The starting design was a 71-residue minibinder modelled against immunity protein 26 of a polymorphic toxin system from Bacteroidota.

Target sequence: MKKKQKEIPGGIVKIQFDTLFHTYGRILNYGDVALYDKKADKDINDLEEIIRSPIIYKMIVNIGAIERGRWPIIGIIPLEKELQNSKYYLEEIGHPDLCKIKTNGNTIYNRPKEEAAGLEVGAIWDALHVEEFLRDHYAGRENISLKQIDVFGNYKFNTKSY

Starting binder: GEFPFDPDSPSDFFYLDKDDSEKAIELLKDSTDPLERALYDHLSRFPPGMNVEIDGPDVVDALRRVARRSR

The two are predicted to dock like this:
Amino acid sequence: MKKKQKEIPGGIVKIQFDTLFHTYGRILNYGDVALYDKKADKDINDLEEIIRSPIIYKMIVNIGAIERGRWPIIGIIPLEKELQNSKYYLEEIGHPDLCKIKTNGNTIYNRPKEEAAGLEVGAIWDALHVEEFLRDHYAGRENISLKQIDVFGNYKFNTKSY
Amino acid sequence: GEFPFDPDSPSDFFYLDKDDSEKAIELLKDSTDPLERALYDHLSRFPPGMNVEIDGPDVVDALRRVARRSR
């Protein structure tokens, strides 16, 4: 039985988001990927340079993006402590003062909305929508998909650069 | 083309792909039930092709009712 690419925590993935530029992500512990704020037009071989970059956002990503090789793993660095735990929110449908909190792959329901403060939205992204978000980020545009699904408006887009 | 999830499944959550979500949106669009309206609004926020996780017992039951009603 052959496997393409195993999702390994600490793995650094290359994400080509348009024809000219790529960026990098970090495989996390719970099906999620941290996206680095690092625009590149050539391969970066110094993995430490990559992981010193700020993180734009963290997303839960459909496993196929990595397993099928769309985002090749270029190296592995064990996760620093700050990235070992995952926390996301989702709205409680029909209950606007409540939320769900996804912590380390486990969901706790009916939490006060205020517990979602500052958290990324726990939607499950496919690779194409992640790449569209990255195109928008590096162009200084708001990403419509994230704006719509981040119902509490936690994410602040960088539109002042343009 | 039937409703793409089994409403008689004992699961306490559903993972809706694009086709599931589009069918659910169509079945919900004229509903006057407040929870069904909230479900319609939730599903409508997601772009085409992004899968949607639906869980929570009252929401799952609402989706079941919609699916059974469409048979």

The binder's L35, A38, L39 and H42 in helix 2, with V59 in helix 3, gathered around I93 in a target loop. H42 also hydrogen-bonded to the target's E91, while R45 formed a salt bridge with E91 and met Q148 and V151. The binder's following loop lay across the target: F46 against I149, P47 against H129 and S145, P48 at H129, and M50 against W125 and H129. Further along, binder E53 paired with target K102, and binder D55 held target K100 and Y109.

All structures and binding effects here were computed, not measured. Each mutant was compared with the template, the best design up to that point.

## Mutant 1: position 50

M50→F was predicted to be deleterious. In the binder's loop, methionine had rested on the target's W125 and H129, and phenylalanine kept both while adding I124 and I149. Wider contact did not help, perhaps because a rigid ring adapts to this surface less well than a flexible chain.

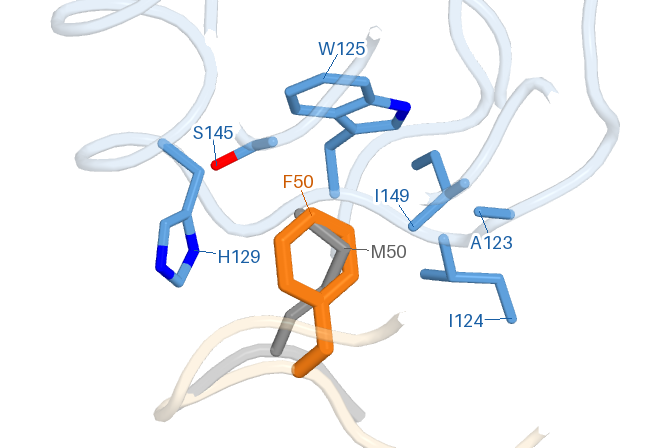
M50→F near target I124, W125, H129 and I149, with the old side chain gray, the new one orange and target residues blue. The close-ups each come from a single predicted structure, whose polar contacts are dashed; the text counts only contacts that most of the models share.

## Mutant 2: position 58

The swap D58→T, in helix 3, was predicted to be neutral. Aspartate had only grazed the target's H95, and threonine found no consistent partner, so there was probably little to lose.

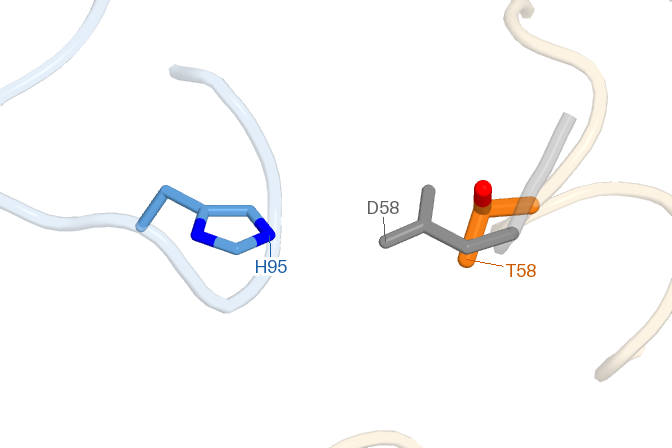
D58→T beside the target's H95.

## Mutant 3: position 47

For P47→M, the prediction was deleterious. Proline had sat against the target's H129 and S145, whereas methionine merely brushed Q148. The binder's M50 also traded H129 for I149, suggesting that proline's ring helped hold the loop in position.

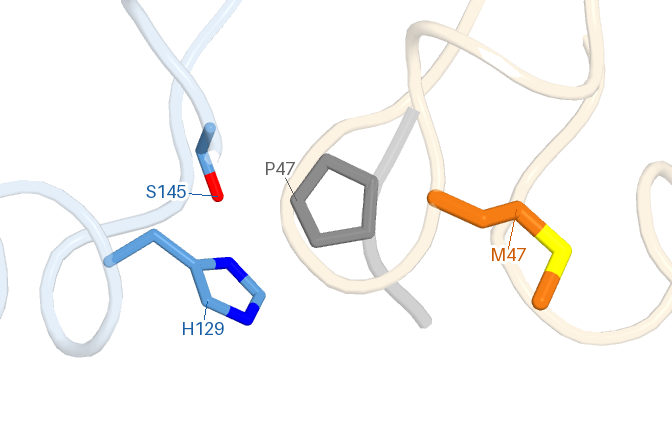
P47→M with target residues H129 and S145.

## Mutant 4: position 49

G49→N was predicted to have a deleterious effect. Both residues made only glancing contact with the target's D126 and H129, so the contacts did not explain it. The loop may need a backbone shape that glycine adopts more easily.

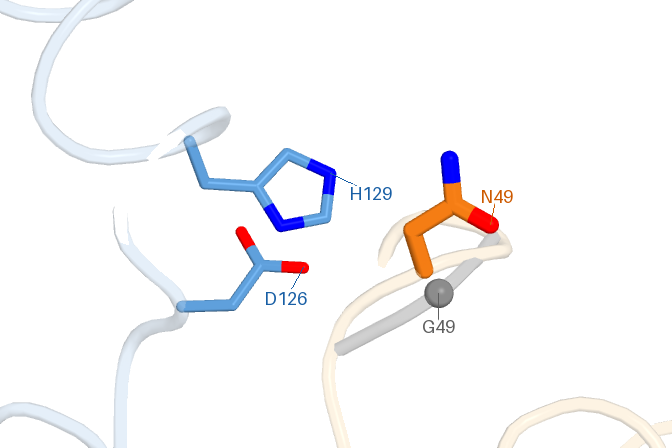
G49→N near the target's D126 and H129.

## Mutant 5: position 53

E53→Q, in strand 2, came out neutral in the prediction. Removing the charge broke the salt bridge with the target's K102 and left only a faint touch on I124. The bridge apparently contributed little, as is common when charges can be satisfied by water instead.

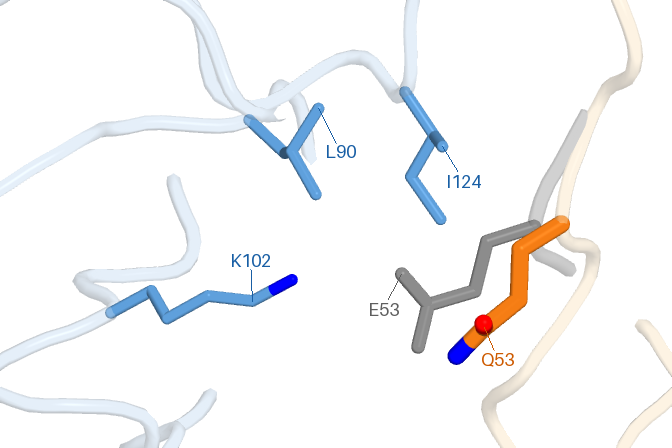
E53→Q with target L90, K102 and I124.

## Mutant 6: position 38

A deleterious effect was predicted for A38→Y. Alanine in helix 2 had fitted against the target's I93, but tyrosine lay on G94 instead, and the binder's L39 lost I93 too. The bulky ring probably pushed the helix off its seat.

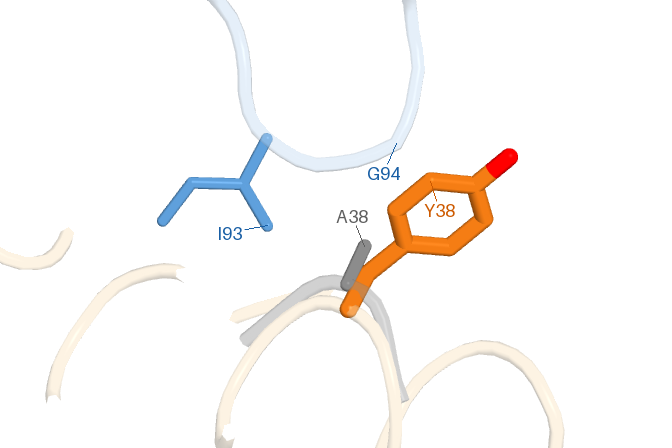
A38→Y beside the target's I93 and G94.

## Mutant 7: positions 42 and 51

Together, H42→R and N51→Y were predicted to be strongly deleterious. Arginine in helix 2 still lay against the target's E91 and I93, with a salt bridge to E91 replacing histidine's hydrogen bond. In the loop, asparagine had skimmed the target's N62 and I124, while tyrosine pressed on I124 and gained a hydrogen bond between their backbones. These attractive-looking contacts left the result unexplained, and neither swap could be blamed alone.

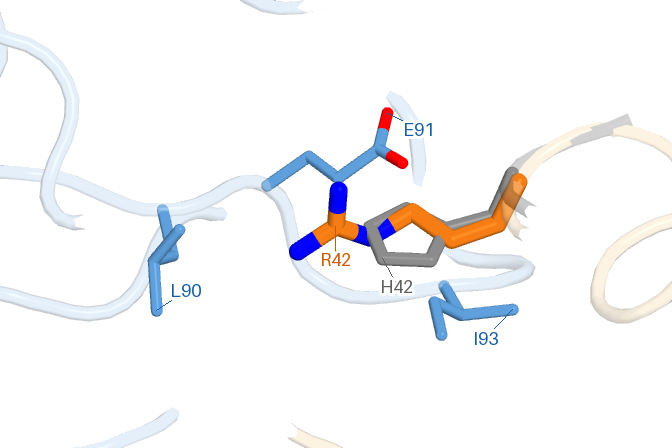
H42→R with target L90, E91 and I93.

## Mutant 8: position 51

N51→S was predicted to be neutral. Serine kept the light touch on the target's I124 and lost the one on N62. One small polar residue seemed as good as another at this edge of the interface.

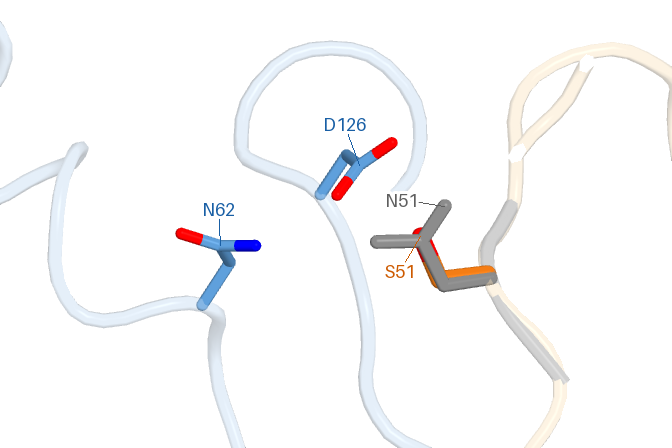
N51→S near the target's N62 and D126.

## Mutant 9: position 38

The predicted effect of A38→S was neutral. Alanine's packing on the target's I93 gave way to slight contact with I93 and G94. Taken with the tyrosine mutant, this suggested that staying small mattered more here than staying nonpolar.

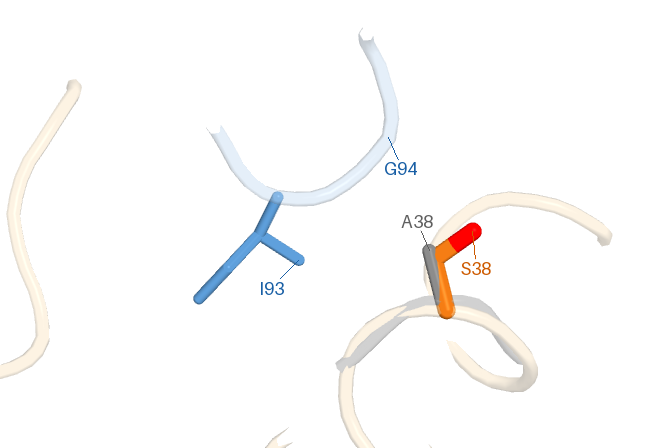
A38→S next to target I93 and G94.

## Mutant 10: positions 49 and 55

Combining G49→H with D55→W was predicted to be highly deleterious. Histidine, like glycine, hardly met the target's D126 and H129. Tryptophan gave up aspartate's salt bridge and backbone hydrogen bond to K100, along with its hydrogen bond to Y109, and only skimmed I93 and Y109. Losing that polar anchor was a plausible cause, but replacing G49 had already hurt once, so both loop swaps may have contributed.

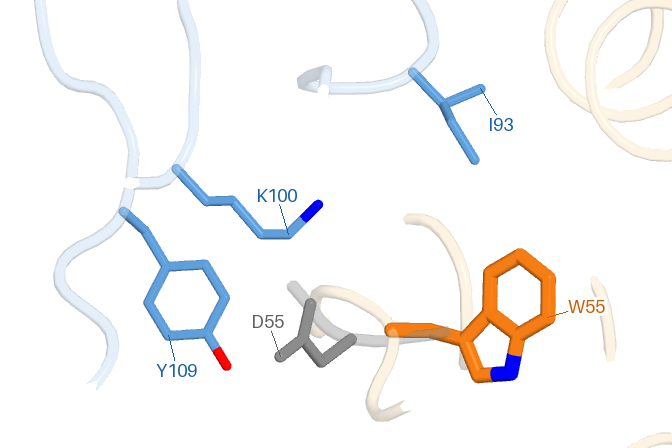
D55→W with the target's I93, K100 and Y109.

## Mutant 11: position 39

L39→Y was predicted to be severely deleterious. Leucine in helix 2 had packed against the target's I93, and with tyrosine the binder could not be placed reliably. The larger, polar-tipped ring may not have fitted this nonpolar cluster, though no dependable structure showed how.

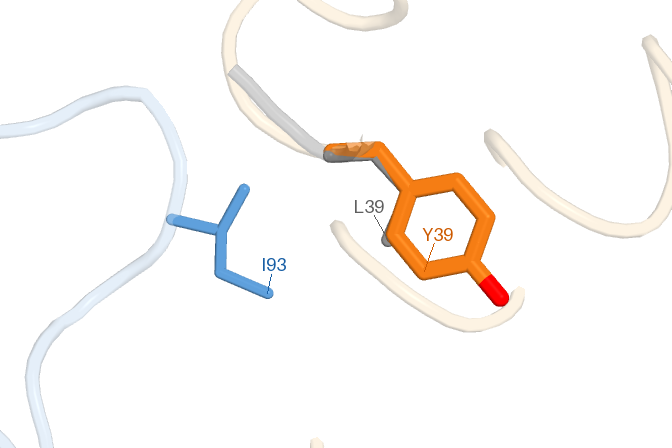
L39→Y with the target's I93.

## Mutant 12: positions 42 and 48

The pair H42→L and P48→R gave a strongly deleterious prediction. Histidine had engaged the target's E91 and I93, and proline had made a backbone hydrogen bond to H129, but the mutant's placement was too uncertain to read contacts. Leucine's side chain cannot hydrogen-bond, and arginine lacks proline's rigidity, so either change might have mattered.

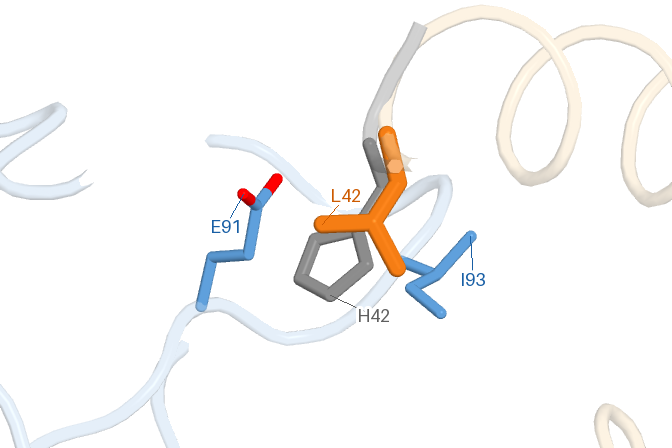
H42→L with target residues E91 and I93.

## Mutant 13: positions 45 and 53

R45→L with E53→Q was predicted to be deleterious. Leucine in helix 2 kept the backbone hydrogen bond to the target's Q148 and the contact with V151, but lost the E91 salt bridge and the packing on Q148. Glutamine again gave up K102. Since E53→Q alone had been neutral, the loss of arginine was the likelier cause.

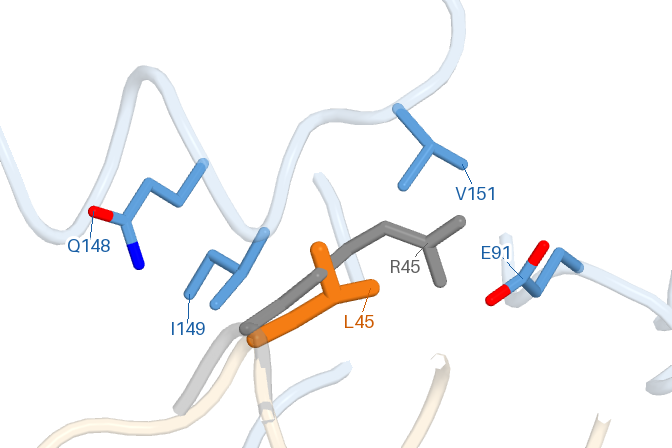
R45→L among target E91, Q148, I149 and V151.

## Mutant 14: positions 46 and 53

F46→Y with E53→M was predicted to be beneficial, and this mutant became the template. Tyrosine kept phenylalanine's contact with the target's I149 and also reached A123, while methionine lost the K102 bridge and only brushed I124. The loop ring's extra reach may have helped, as may a nonpolar residue near I124, but neither swap was tested alone.

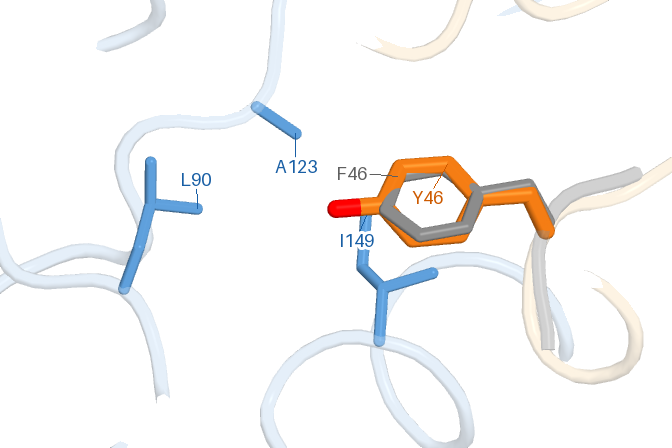
F46→Y with the target's L90, A123 and I149.

## Mutant 15: position 42

On the new template, H42→E was predicted to be strongly deleterious. Glutamate still lay against the target's I93, but histidine's hydrogen bond was replaced by a negative charge close to E91. Repulsion probably added to the cost of losing histidine's fit, although the earlier arginine mutant cautioned against assuming that the opposite charge would do.

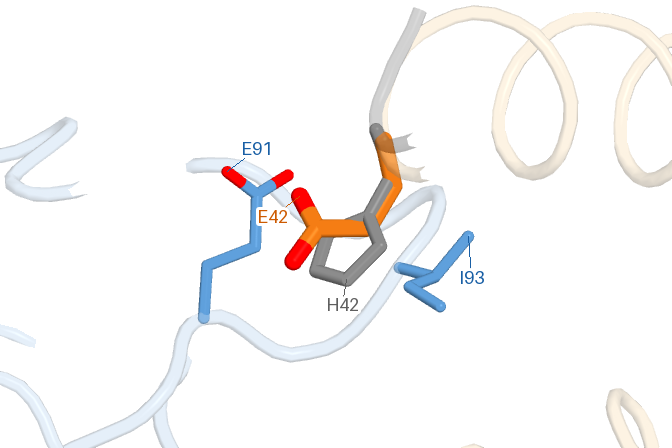
H42→E beside target E91 and I93.

## Mutant 16: position 56

A beneficial effect was predicted for G56→S, which was carried forward. Glycine in this loop had scarcely touched the target's Y109, whereas serine hydrogen-bonded to E92. Elsewhere, the binder's Y15 gained contact with target I124, and its M50 with target I149. A small hydroxyl suits an acidic neighbour, and it may have helped the whole binder settle more closely.

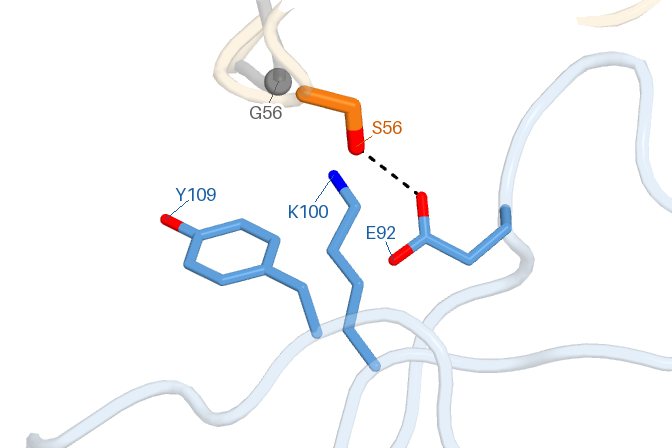
G56→S with the target's E92, K100 and Y109.

## What the predictions favor

The best design carried F46→Y, E53→M and G56→S. It was predicted to be far better than the start, with a confidently modelled interface that also included a hydrogen bond from binder D58 to target H95.

Final binder: GEFPFDPDSPSDFFYLDKDDSEKAIELLKDSTDPLERALYDHLSRYPPGMNVMIDSPDVVDALRRVARRSR

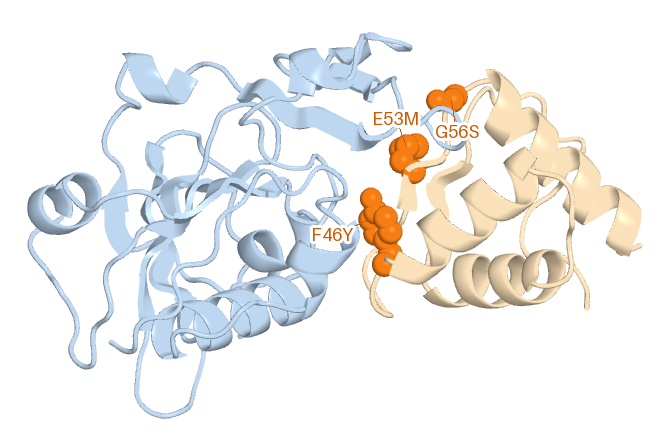
The final complex, with the target pale blue, the binder pale orange and the changed side chains as orange spheres.

Around the target's I93, the predictions favor a compact nonpolar cluster of binder L35, L39 and V59, with a small residue at 38. At the target's E91, they favor histidine at binder position 42 and arginine at 45. Every mutant that replaced H42 fared far worse, though only the glutamate swap was tested alone.

Along the target surface from A123 to H129 and across to I149, they favor an aromatic ring at binder position 46, the P47, P48 and G49 stretch left intact, and flexible methionine at 50. Short polar side chains suit the neighbouring patch, with binder D55 facing target K100 and Y109, and binder S56 facing target E92. Binder positions 51, 53 and 58 tolerated modest swaps, and the salt bridge to target K102 appeared dispensable.

The changes to avoid are bulky rings at binder positions 38, 39 and 50, an acid at 42, and swaps that remove P47, G49 or the polar contacts of R45 and D55.